The target is ribonuclease P protein component 4: MPSGHIHDMKEVREIAERNIRELLDLALKIFHKDRELARRYVDMAFRIAMKTRTRIPKEYKRLVCRKCRNLLIPGVNCRVRLQPRREPHVVVTCLNCGRMVRYLIKRRRKSSMEPLTETKS

The starting design is an antibody Fv: VH: EVQLVQSGAEVKKPGESLKISCKGSGYLFNFFAIGWVRQMPGKGLEWMGMILPIIDETRYSPSFQGQVTISADKSITTAYLQWSSLKASDTAMYYCARFPQKGVDNLEFPWGQGTLVTVSS VL: DIVMTQTPLSSPVTLGQPASISCRSSQSLLHSDGDTYLSWLQQRPGQPPRLLIYKVSTRESGVPDRFSGSGAGTDFTLKISRVEAEDVGVYYCMQNLQYPYTFGGGTKVEIK

Predicted structure:
Amino acid sequence: MPSGHIHDMKEVREIAERNIRELLDLALKIFHKDRELARRYVDMAFRIAMKTRTRIPKEYKRLVCRKCRNLLIPGVNCRVRLQPRREPHVVVTCLNCGRMVRYLIKRRRKSSMEPLTETKS
Amino acid sequence: EVQLVQSGAEVKKPGESLKISCKGSGYLFNFFAIGWVRQMPGKGLEWMGMILPIIDETRYSPSFQGQVTISADKSITTAYLQWSSLKASDTAMYYCARFPQKGVDNLEFPWGQGTLVTVSS
Amino acid sequence: DIVMTQTPLSSPVTLGQPASISCRSSQSLLHSDGDTYLSWLQQRPGQPPRLLIYKVSTRESGVPDRFSGSGAGTDFTLKISRVEAEDVGVYYCMQNLQYPYTFGGGTKVEIK
Repeated sequence: MPSGHIHDMKEVREIAERNIRELLDLALKIFHKDRELARRYVDMAFRIAMKTRTRIPKEYKRLVCRKCRNLLIPGVNCRVRLQPRREPHVVVTCLNCGRMVRYLIKRRRKSSMEPLTETKS
Repeated sequence: EVQLVQSGAEVKKPGESLKISCKGSGYLFNFFAIGWVRQMPGKGLEWMGMILPIIDETRYSPSFQGQVTISADKSITTAYLQWSSLKASDTAMYYCARFPQKGVDNLEFPWGQGTLVTVSS
Repeated sequence: DIVMTQTPLSSPVTLGQPASISCRSSQSLLHSDGDTYLSWLQQRPGQPPRLLIYKVSTRESGVPDRFSGSGAGTDFTLKISRVEAEDVGVYYCMQNLQYPYTFGGGTKVEIK
């Protein structure tokens, strides 16, 4: 139990987000050495997010398959198609489960990590 | 409007260090490999190596292994090519490019404008 | 490493006439996925290279149809049906079947 000057829900989410980032960073670091361990770290991060009602940070959302919880590394375990004209977007297909996701590329200074649409296979 | 914009020309002396940059825009920079190419004066193209920023994975041509460092900063969508100690034989034009790769369809092959490096006493 | 050998080294051509450039690889560029990973690049004087043709014969968007590629296995050809002044430059074949990626030595196309 938290103390009488207890953690509020903001503190719980902050701790959870830090743990999620650490797990996802570990998954990225180990991926080329042990893909299954990387998947397990991603799965652990998702479980923390679900239990604490914490969102996966935006910069990591494009890195993982929501269906099978594998990391998505182009040319390794996902297929990627770029459409660069007018409304440039990316279609990412997970080669493990077939899930397809579309992302718009934004021109703002921030990373263009925001999805436009999701397409399920 | 995929763009790769490189840092400006450099004039250096042997033994000095150097880090040149390649900033990508108009696409999901961190998901796709960026390669570096050397072109010595009057000579052809040589693939030096590449980085896949999202997992910080590098590969070097055997001719360049240990001679240069390839790196990236994901937060500013920028790749780097770095020498710890320049030699006169490093005098060349250096290009960055997003090379085609298996599993990535319809990928354009943009090239940076080039960075001229001159190393002379 | 896959060695890429281009011929000729230089191809002076009368304006409006065809040019033909050969590229030979030291091993097959055919992948088990059925595609052949051979590209052609053009480098105009003072400019970075640009992609003309990928997977042997597919023209990149914006490339004029006077450029065509052909070949299979280890032998490939780039043809320019009617050379124009803007086609002056150096042409490279490239393989991206396996690391390290490698280029041919280049073929200079120039107007007589």

The site centers on a target loop, Ile73 to Val76, and the following strand, Cys78 to Leu82. Around them lie the helical residues Leu28, Lys29, Phe31, His32 and Leu63, plus Leu95 and Glu114 to Leu116 in loops. The starting antibody has no reliably modelled position on the target.

Numbering is sequential along each chain rather than by an antibody scheme, and antibody residues are marked heavy or light. However plausible, all structures and binding effects here are computed predictions, not measurements.

## Variant 1: heavy 26 and 98

Heavy glycine 26 to leucine in CDR-H1 comes with heavy arginine 98 to isoleucine in CDR-H3. Neither original residue has contacts that can be assigned. The variant's predicted affinity is about the same as that of the start, which remains the running best. The antibody still cannot be placed reliably, so there is no interface to interpret.

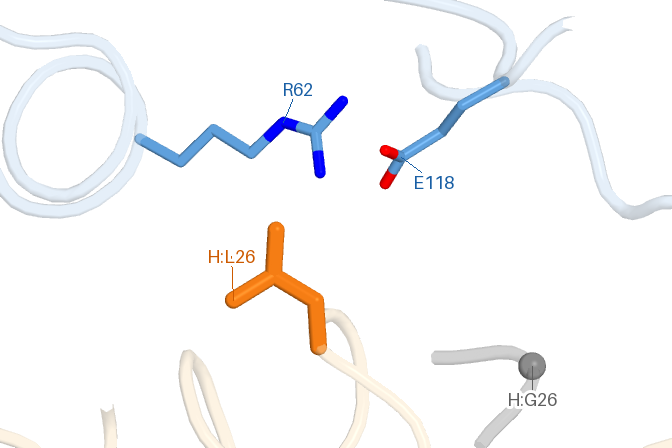
Heavy glycine 26 to leucine near target Arg62 and Glu118, with the old binder laid onto the new pose, the old residue gray, the new one orange and the target blue. Here and below, any dashes link polar atoms that lie close in one sampled model; the text goes by what most predictions agree on, which may be fewer bonds.

## Variant 2: heavy 28 and 52

Heavy leucine 28 to glycine in CDR-H1 is paired with heavy leucine 52 to tyrosine in CDR-H2, again with no prior contacts to go on. This variant is expected to bind far more strongly, and it becomes the running best, carrying both substitutions forward.

A defined pose now appears. Heavy Tyr52 lies against target Ile73 and Val76 and hydrogen bonds to the backbone of Pro74, while the backbone of heavy Gly28 bonds to target Thr117. Tyrosine plausibly suits this loop because its ring covers nonpolar side chains and its hydroxyl offers a bond that leucine cannot. Still, either substitution could account for the gain.

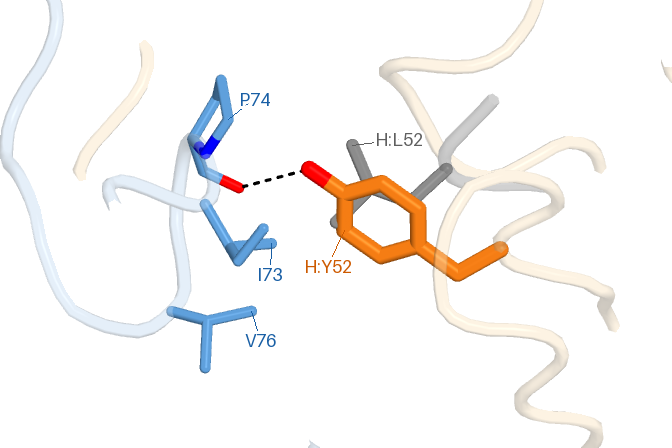
Heavy leucine 52 to tyrosine, with target Ile73, Pro74 and Val76.

## Variant 3: heavy 54 and 57

Heavy isoleucine 54 to leucine and heavy glutamate 57 to glycine alter CDR-H2 residues that touch target Leu28 and His32, respectively. This sequence is predicted to bind much more loosely than the running best, and it has no dependable pose. Glycine removes a contacting side chain and leucine reshapes another, so either could be responsible.

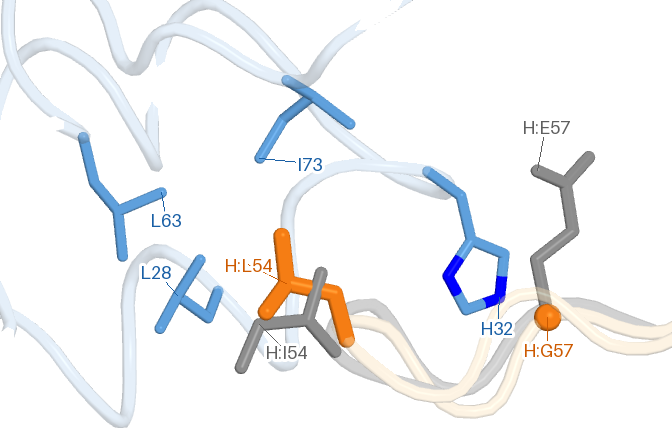
Heavy isoleucine 54 to leucine and glutamate 57 to glycine, laid onto the earlier pose near target Leu28, His32, Leu63 and Ile73.

## Variant 4: heavy 57

Heavy glutamate 57 to threonine changes that partner of target His32 alone. Predicted affinity decreases. Threonine only grazes His32, and the pose shifts, separating heavy Val2 and Tyr27 from target Glu118 and heavy Phe31 from target Pro115. The shorter side chain probably lacks the reach to lie along the histidine.

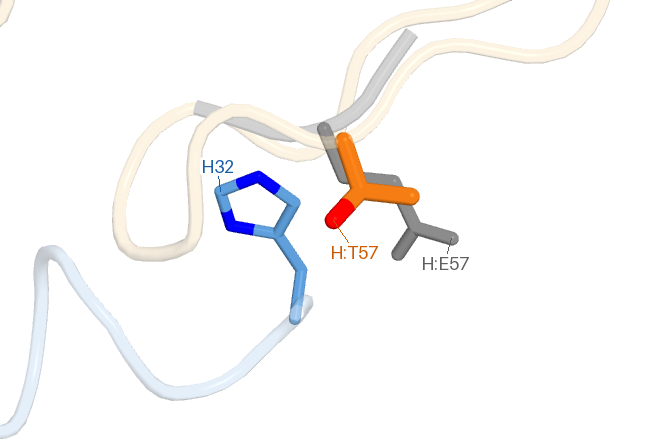
Heavy glutamate 57 to threonine beside target His32.

## Variant 5: heavy 31 and light 60

The substitutions are heavy phenylalanine 31 to tyrosine in CDR-H1 and light glutamate 60 to tyrosine in CDR-L2. The phenylalanine contacts target Leu63, Met113, Glu114 and Pro115, and the glutamate forms a salt bridge with target Lys120. Binding is expected to be on par with the running best, so neither is kept.

Heavy Tyr31 meets target Leu63 and Thr117, while light Tyr60 finds no lasting partner. The antibody moves, and heavy Val2, Tyr27 and Arg98 lose target Glu118. Those contacts may be dispensable, or a gain may offset their loss.

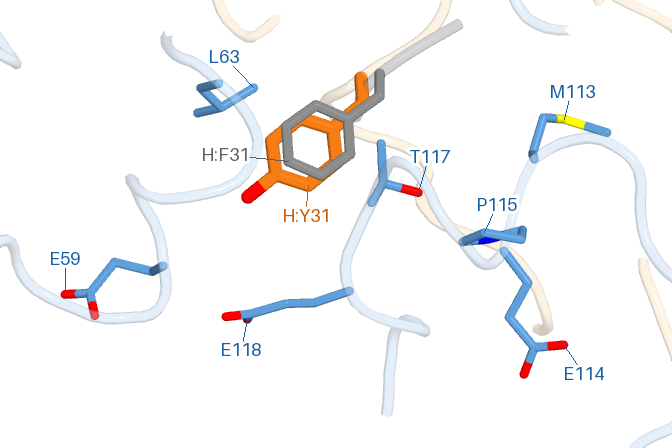
Heavy phenylalanine 31 to tyrosine, with target Leu63, Met113 to Pro115 and Thr117.

## Variant 6: heavy 31

Heavy phenylalanine 31 to alanine removes the ring that touches target Leu63 and Met113 to Pro115. The alanine sequence is predicted to bind far more loosely, with no trustworthy pose. A methyl group probably cannot bridge the target helix and the C-terminal loop, which suggests that this position needs bulk.

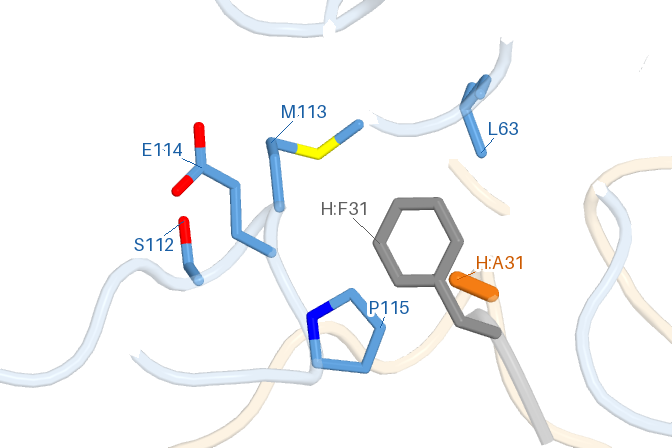
Heavy phenylalanine 31 to alanine, with target Leu63 and Ser112 to Pro115.

## Variant 7: heavy 107

Heavy leucine 107 to glutamate changes a CDR-H3 residue resting against target Glu118. Computed affinity falls sharply, and the antibody's placement becomes uncertain. A likely reason is that a nonpolar contact gives way to a negative charge beside another negative charge.

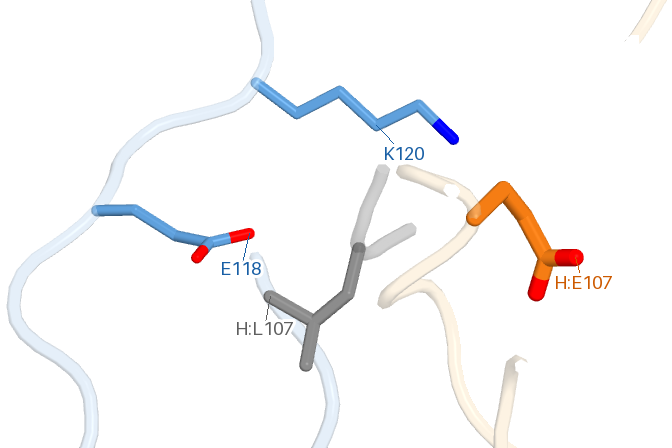
Heavy leucine 107 to glutamate, laid onto the earlier pose near target Glu118 and Lys120.

## Variant 8: heavy 31 and 106

Heavy phenylalanine 31 to tyrosine now comes with heavy asparagine 106 to isoleucine in CDR-H3. The phenylalanine touches target Leu63 and Met113 to Pro115, and the asparagine hydrogen bonds to the backbone of target Leu82. The variant is expected to bind more strongly, and both substitutions enter the running best.

Heavy Tyr31 contacts target Leu63 and Leu116. Heavy Ile106 has no stable contact, but in the shifted pose heavy Asp105 takes over the bond to Leu82. Heavy Val2, Tyr27 and Arg98 again let go of target Glu118. The comparison with variant 5 hints that isoleucine helps indirectly, but that variant also changes the light chain, so neither substitution is isolated.

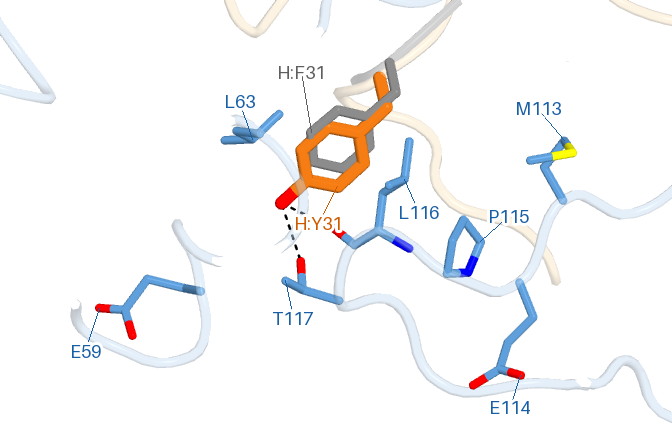
Heavy phenylalanine 31 to tyrosine, with target Leu63 and Met113 to Thr117.

## Variant 9: heavy 29 and 32

Heavy phenylalanine 29 to methionine and heavy phenylalanine 32 to leucine both fall in CDR-H1. The first ring just brushes target Glu118, while the second sits against target Pro74, Met113 and Leu116. This sequence is modelled to bind more loosely.

Neither new residue holds a contact. The pose shifts, and heavy Tyr31 loses target Leu116 while heavy Gln101 loses its bond to the target Pro74 backbone. New hydrogen bonds join heavy Tyr31 to target Glu59 and heavy Ile55 to target His32, and light Asp35 forms a salt bridge with target Arg81. These apparently do not repay the lost packing.

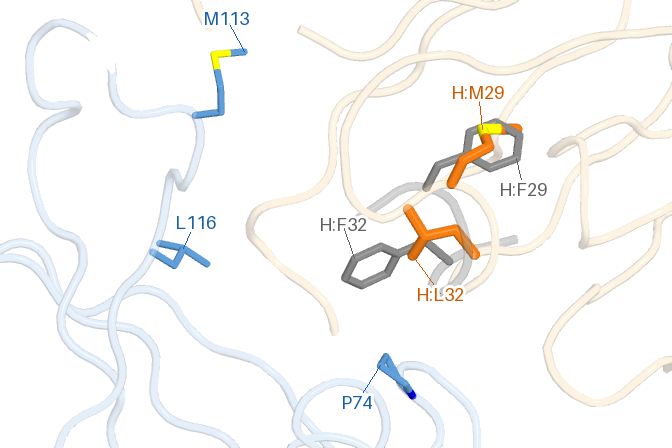
Heavy phenylalanine 32 to leucine and phenylalanine 29 to methionine, with target Pro74, Met113 and Leu116.

## Variant 10: heavy 26 and 29

Heavy glycine 26 to proline accompanies heavy phenylalanine 29 to methionine. The glycine has no regular target partner, and the phenylalanine only skims target Glu118. Predicted affinity decreases greatly.

Neither replacement engages the target, yet the pose moves, pulling heavy Tyr31 off target Leu116 and heavy Phe32 off target Pro74. The heavy Ile55 and light Asp35 contacts of variant 9 reappear, but light Lys55 also approaches the like-charged target Arg81. The substitutions may distort CDR-H1, since proline restricts a backbone that glycine leaves free.

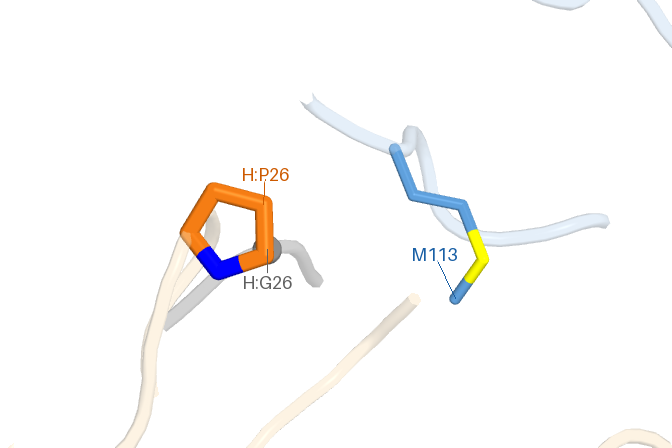
Heavy glycine 26 to proline near target Met113, with the old binder laid onto the new pose.

## Variant 11: heavy 105

Heavy aspartate 105 to isoleucine changes a CDR-H3 residue that pairs backbone to backbone with target Val80, lies against Arg81 and bonds to the backbone of Leu82. The variant is predicted to show much weaker binding, and no reliable pose emerges. Isoleucine's side chain cannot hydrogen bond and has no negative charge to complement the arginine, which may unseat the loop from the strand.

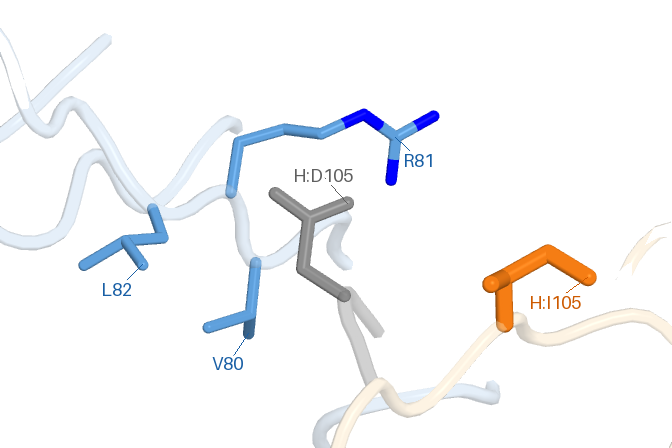
Heavy aspartate 105 to isoleucine, laid onto the earlier pose beside target Val80, Arg81 and Leu82.

## Variant 12: heavy 29 and 103

Heavy phenylalanine 29 to methionine is combined with heavy glycine 103 to threonine in CDR-H3. The phenylalanine grazes target Glu118, and the glycine shares a backbone hydrogen bond with target Val80. The sequence is predicted to bind far more loosely.

Heavy Thr103 keeps that bond, adds one to the target Cys78 backbone and touches Arg79. Heavy Met29 contacts nothing steadily, and as the pose shifts, heavy Asp105 loses its bond to target Leu82. All three variants with heavy Met29 fare worse, so the phenylalanine may support its own loop, although it is never changed alone.

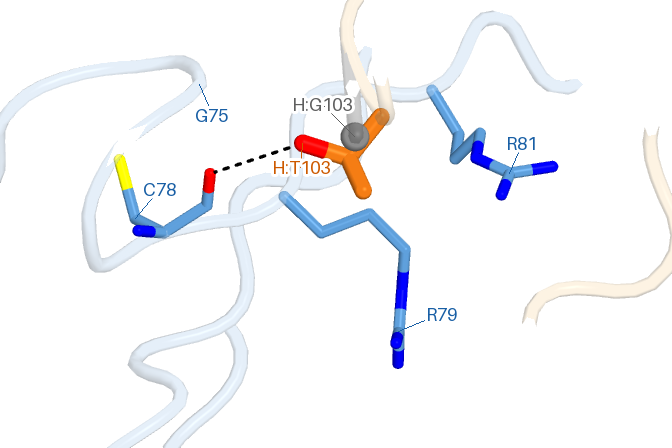
Heavy glycine 103 to threonine, with target Gly75, Cys78, Arg79 and Arg81.

## Variant 13: heavy 31 and 103

Heavy tyrosine 31 to arginine replaces the ring on target Leu63 and Leu116, and heavy glycine 103 to arginine alters the backbone partner of target Val80. Predicted affinity is roughly maintained, and the running best stands.

Heavy Arg31 retains only target Leu63. Heavy Arg103 keeps the Val80 bond, adds one to the target Gly75 backbone and lies across Gly75, Arg79 and Leu95. A gain at one position may be cancelling a loss at the other.

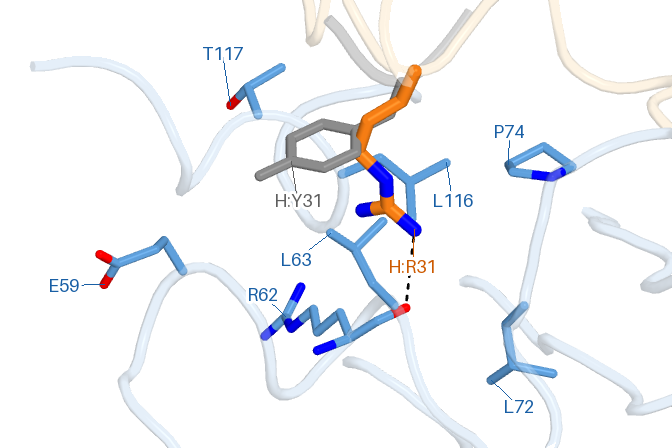
Heavy tyrosine 31 to arginine, with target Glu59, Arg62, Leu63 and Leu116.

## Variant 14: heavy 32 and 57

Heavy phenylalanine 32 to isoleucine is tried with heavy glutamate 57 to arginine. The ring contacts target Pro74, Met113 and Leu116, and the glutamate contacts target His32. Binding is expected to be far weaker than for the running best.

Heavy Arg57 still reaches His32, but heavy Ile32 has no lasting contact. In the shifted pose, heavy Tyr31 loses target Leu116 and heavy Gln101 loses target Pro74. The resemblance to variant 9 suggests that an aliphatic side chain cannot replace this ring, though the charge reversal may also hurt.

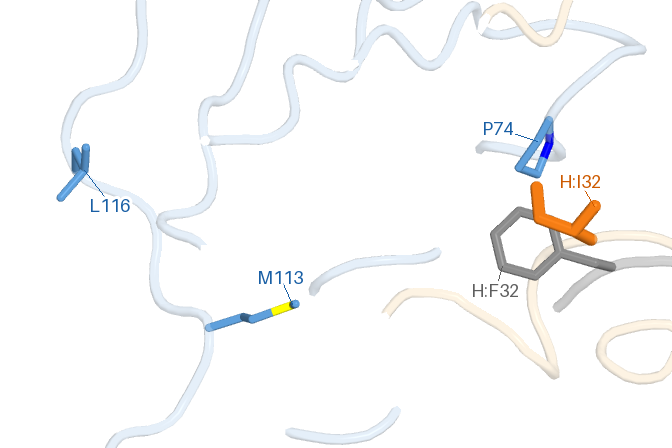
Heavy phenylalanine 32 to isoleucine, with target Pro74, Met113 and Leu116.

## Variant 15: heavy 98 and 105

Heavy arginine 98 to glutamine comes with heavy aspartate 105 to tyrosine. The arginine now has no stable target contact, whereas the aspartate engages target Val80, Arg81 and Leu82. This sequence is computed to bind much more loosely and cannot be placed with confidence. Given variant 11, losing the small acidic residue is the likelier cause, but glutamine may contribute.

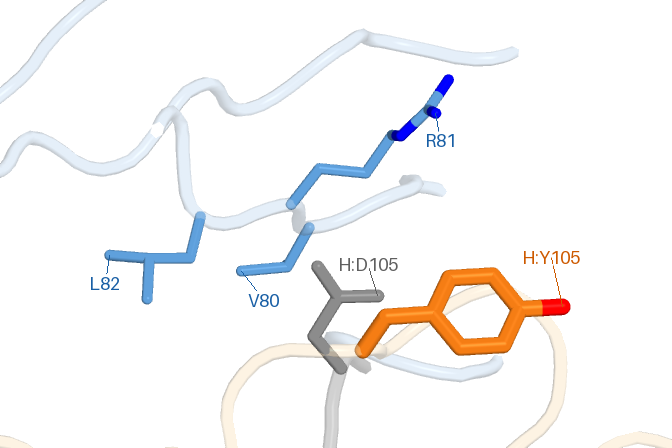
Heavy aspartate 105 to tyrosine, with target Val80, Arg81 and Leu82.

## Variant 16: heavy 30 and 104

The substitutions are heavy asparagine 30 to lysine in CDR-H1 and heavy valine 104 to tryptophan in CDR-H3. The asparagine has no consistent partner, and the valine rests on target Pro74 and Val80. Modelled affinity decreases.

Heavy Lys30 stays unengaged, and heavy Trp104 touches the same two residues as valine. Heavy Ile55 gains a backbone bond to target His32, but heavy Phe32 loses target Pro74. The larger side chain may crowd that shared patch without reaching anything new.

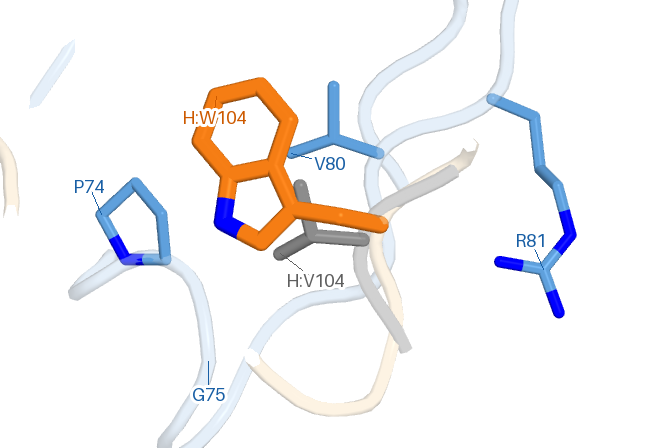
Heavy valine 104 to tryptophan, with target Pro74, Gly75, Val80 and Arg81.

## Variant 17: heavy 103

Heavy glycine 103 to tyrosine adds a side chain where the only contact is a backbone bond with target Val80. The variant is expected to bind more strongly, and it becomes the running best.

Heavy Tyr103 preserves that bond and covers target Gly75, Arg79 and Leu95. The pose adjusts, and the heavy Ile55 backbone bonds to target His32. This substitution stands alone, so it earns the credit, probably by filling space that glycine leaves empty. Arginine reaches the same patch in variant 13, whereas threonine in variant 12 does not reach Leu95.

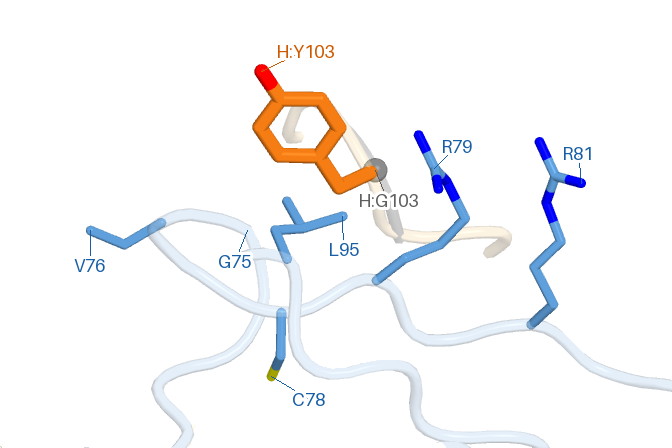
Heavy glycine 103 to tyrosine, with target Gly75, Arg79 and Leu95.

## The overall best and what the target wants

The best design is variant 17: VH: EVQLVQSGAEVKKPGESLKISCKGSGYGFNYFAIGWVRQMPGKGLEWMGMIYPIIDETRYSPSFQGQVTISADKSITTAYLQWSSLKASDTAMYYCARFPQKYVDILEFPWGQGTLVTVSS VL: DIVMTQTPLSSPVTLGQPASISCRSSQSLLHSDGDTYLSWLQQRPGQPPRLLIYKVSTRESGVPDRFSGSGAGTDFTLKISRVEAEDVGVYYCMQNLQYPYTFGGGTKVEIK

It differs from the start by heavy Gly28, Tyr31, Tyr52, Tyr103 and Ile106. Its predicted binding is far better, and the modelled interface carries moderate confidence.

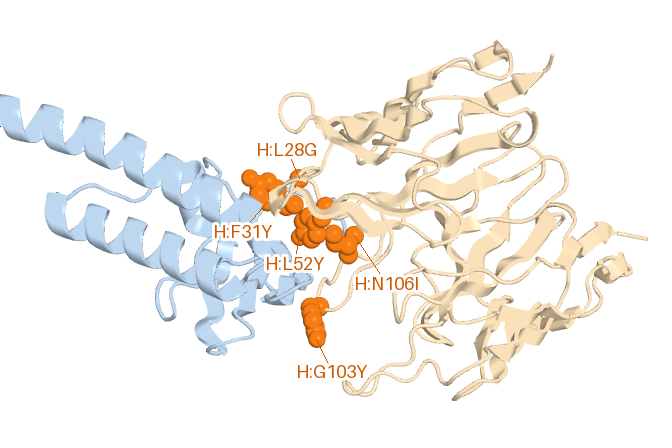
The whole final complex, with the target pale blue, the binder pale orange and the side chains that differ from the start as orange spheres.

The predictions favor a heavy chain that surrounds the target's Ile73 to Val76 loop and pairs with the next strand. In CDR-H3, that means backbone bonds from heavy 103 and 105 to target Val80, a large side chain such as tyrosine at heavy 103, compact valine at heavy 104, and aspartate at heavy 105 beside target Arg81. Heavy Gln101 and Tyr52 both bond to the target Pro74 backbone, with the tyrosine also covering Ile73 and Val76.

Around that core, they favor a bulky, preferably aromatic residue at heavy 31 against target Leu63, and phenylalanine at heavy 32 against target Pro74. Nonpolar heavy Ile54 and Ile55 cover target Leu28, Phe31 and Ile73, while heavy Glu57 has the length to reach target His32.

The clearest things to avoid are shortening heavy 31 or 57, making heavy 105 hydrophobic, and putting an acid at heavy 107. Paired substitutions also argue, less directly, against proline at heavy 26, methionine at heavy 29, aliphatic residues at heavy 32 and tryptophan at heavy 104.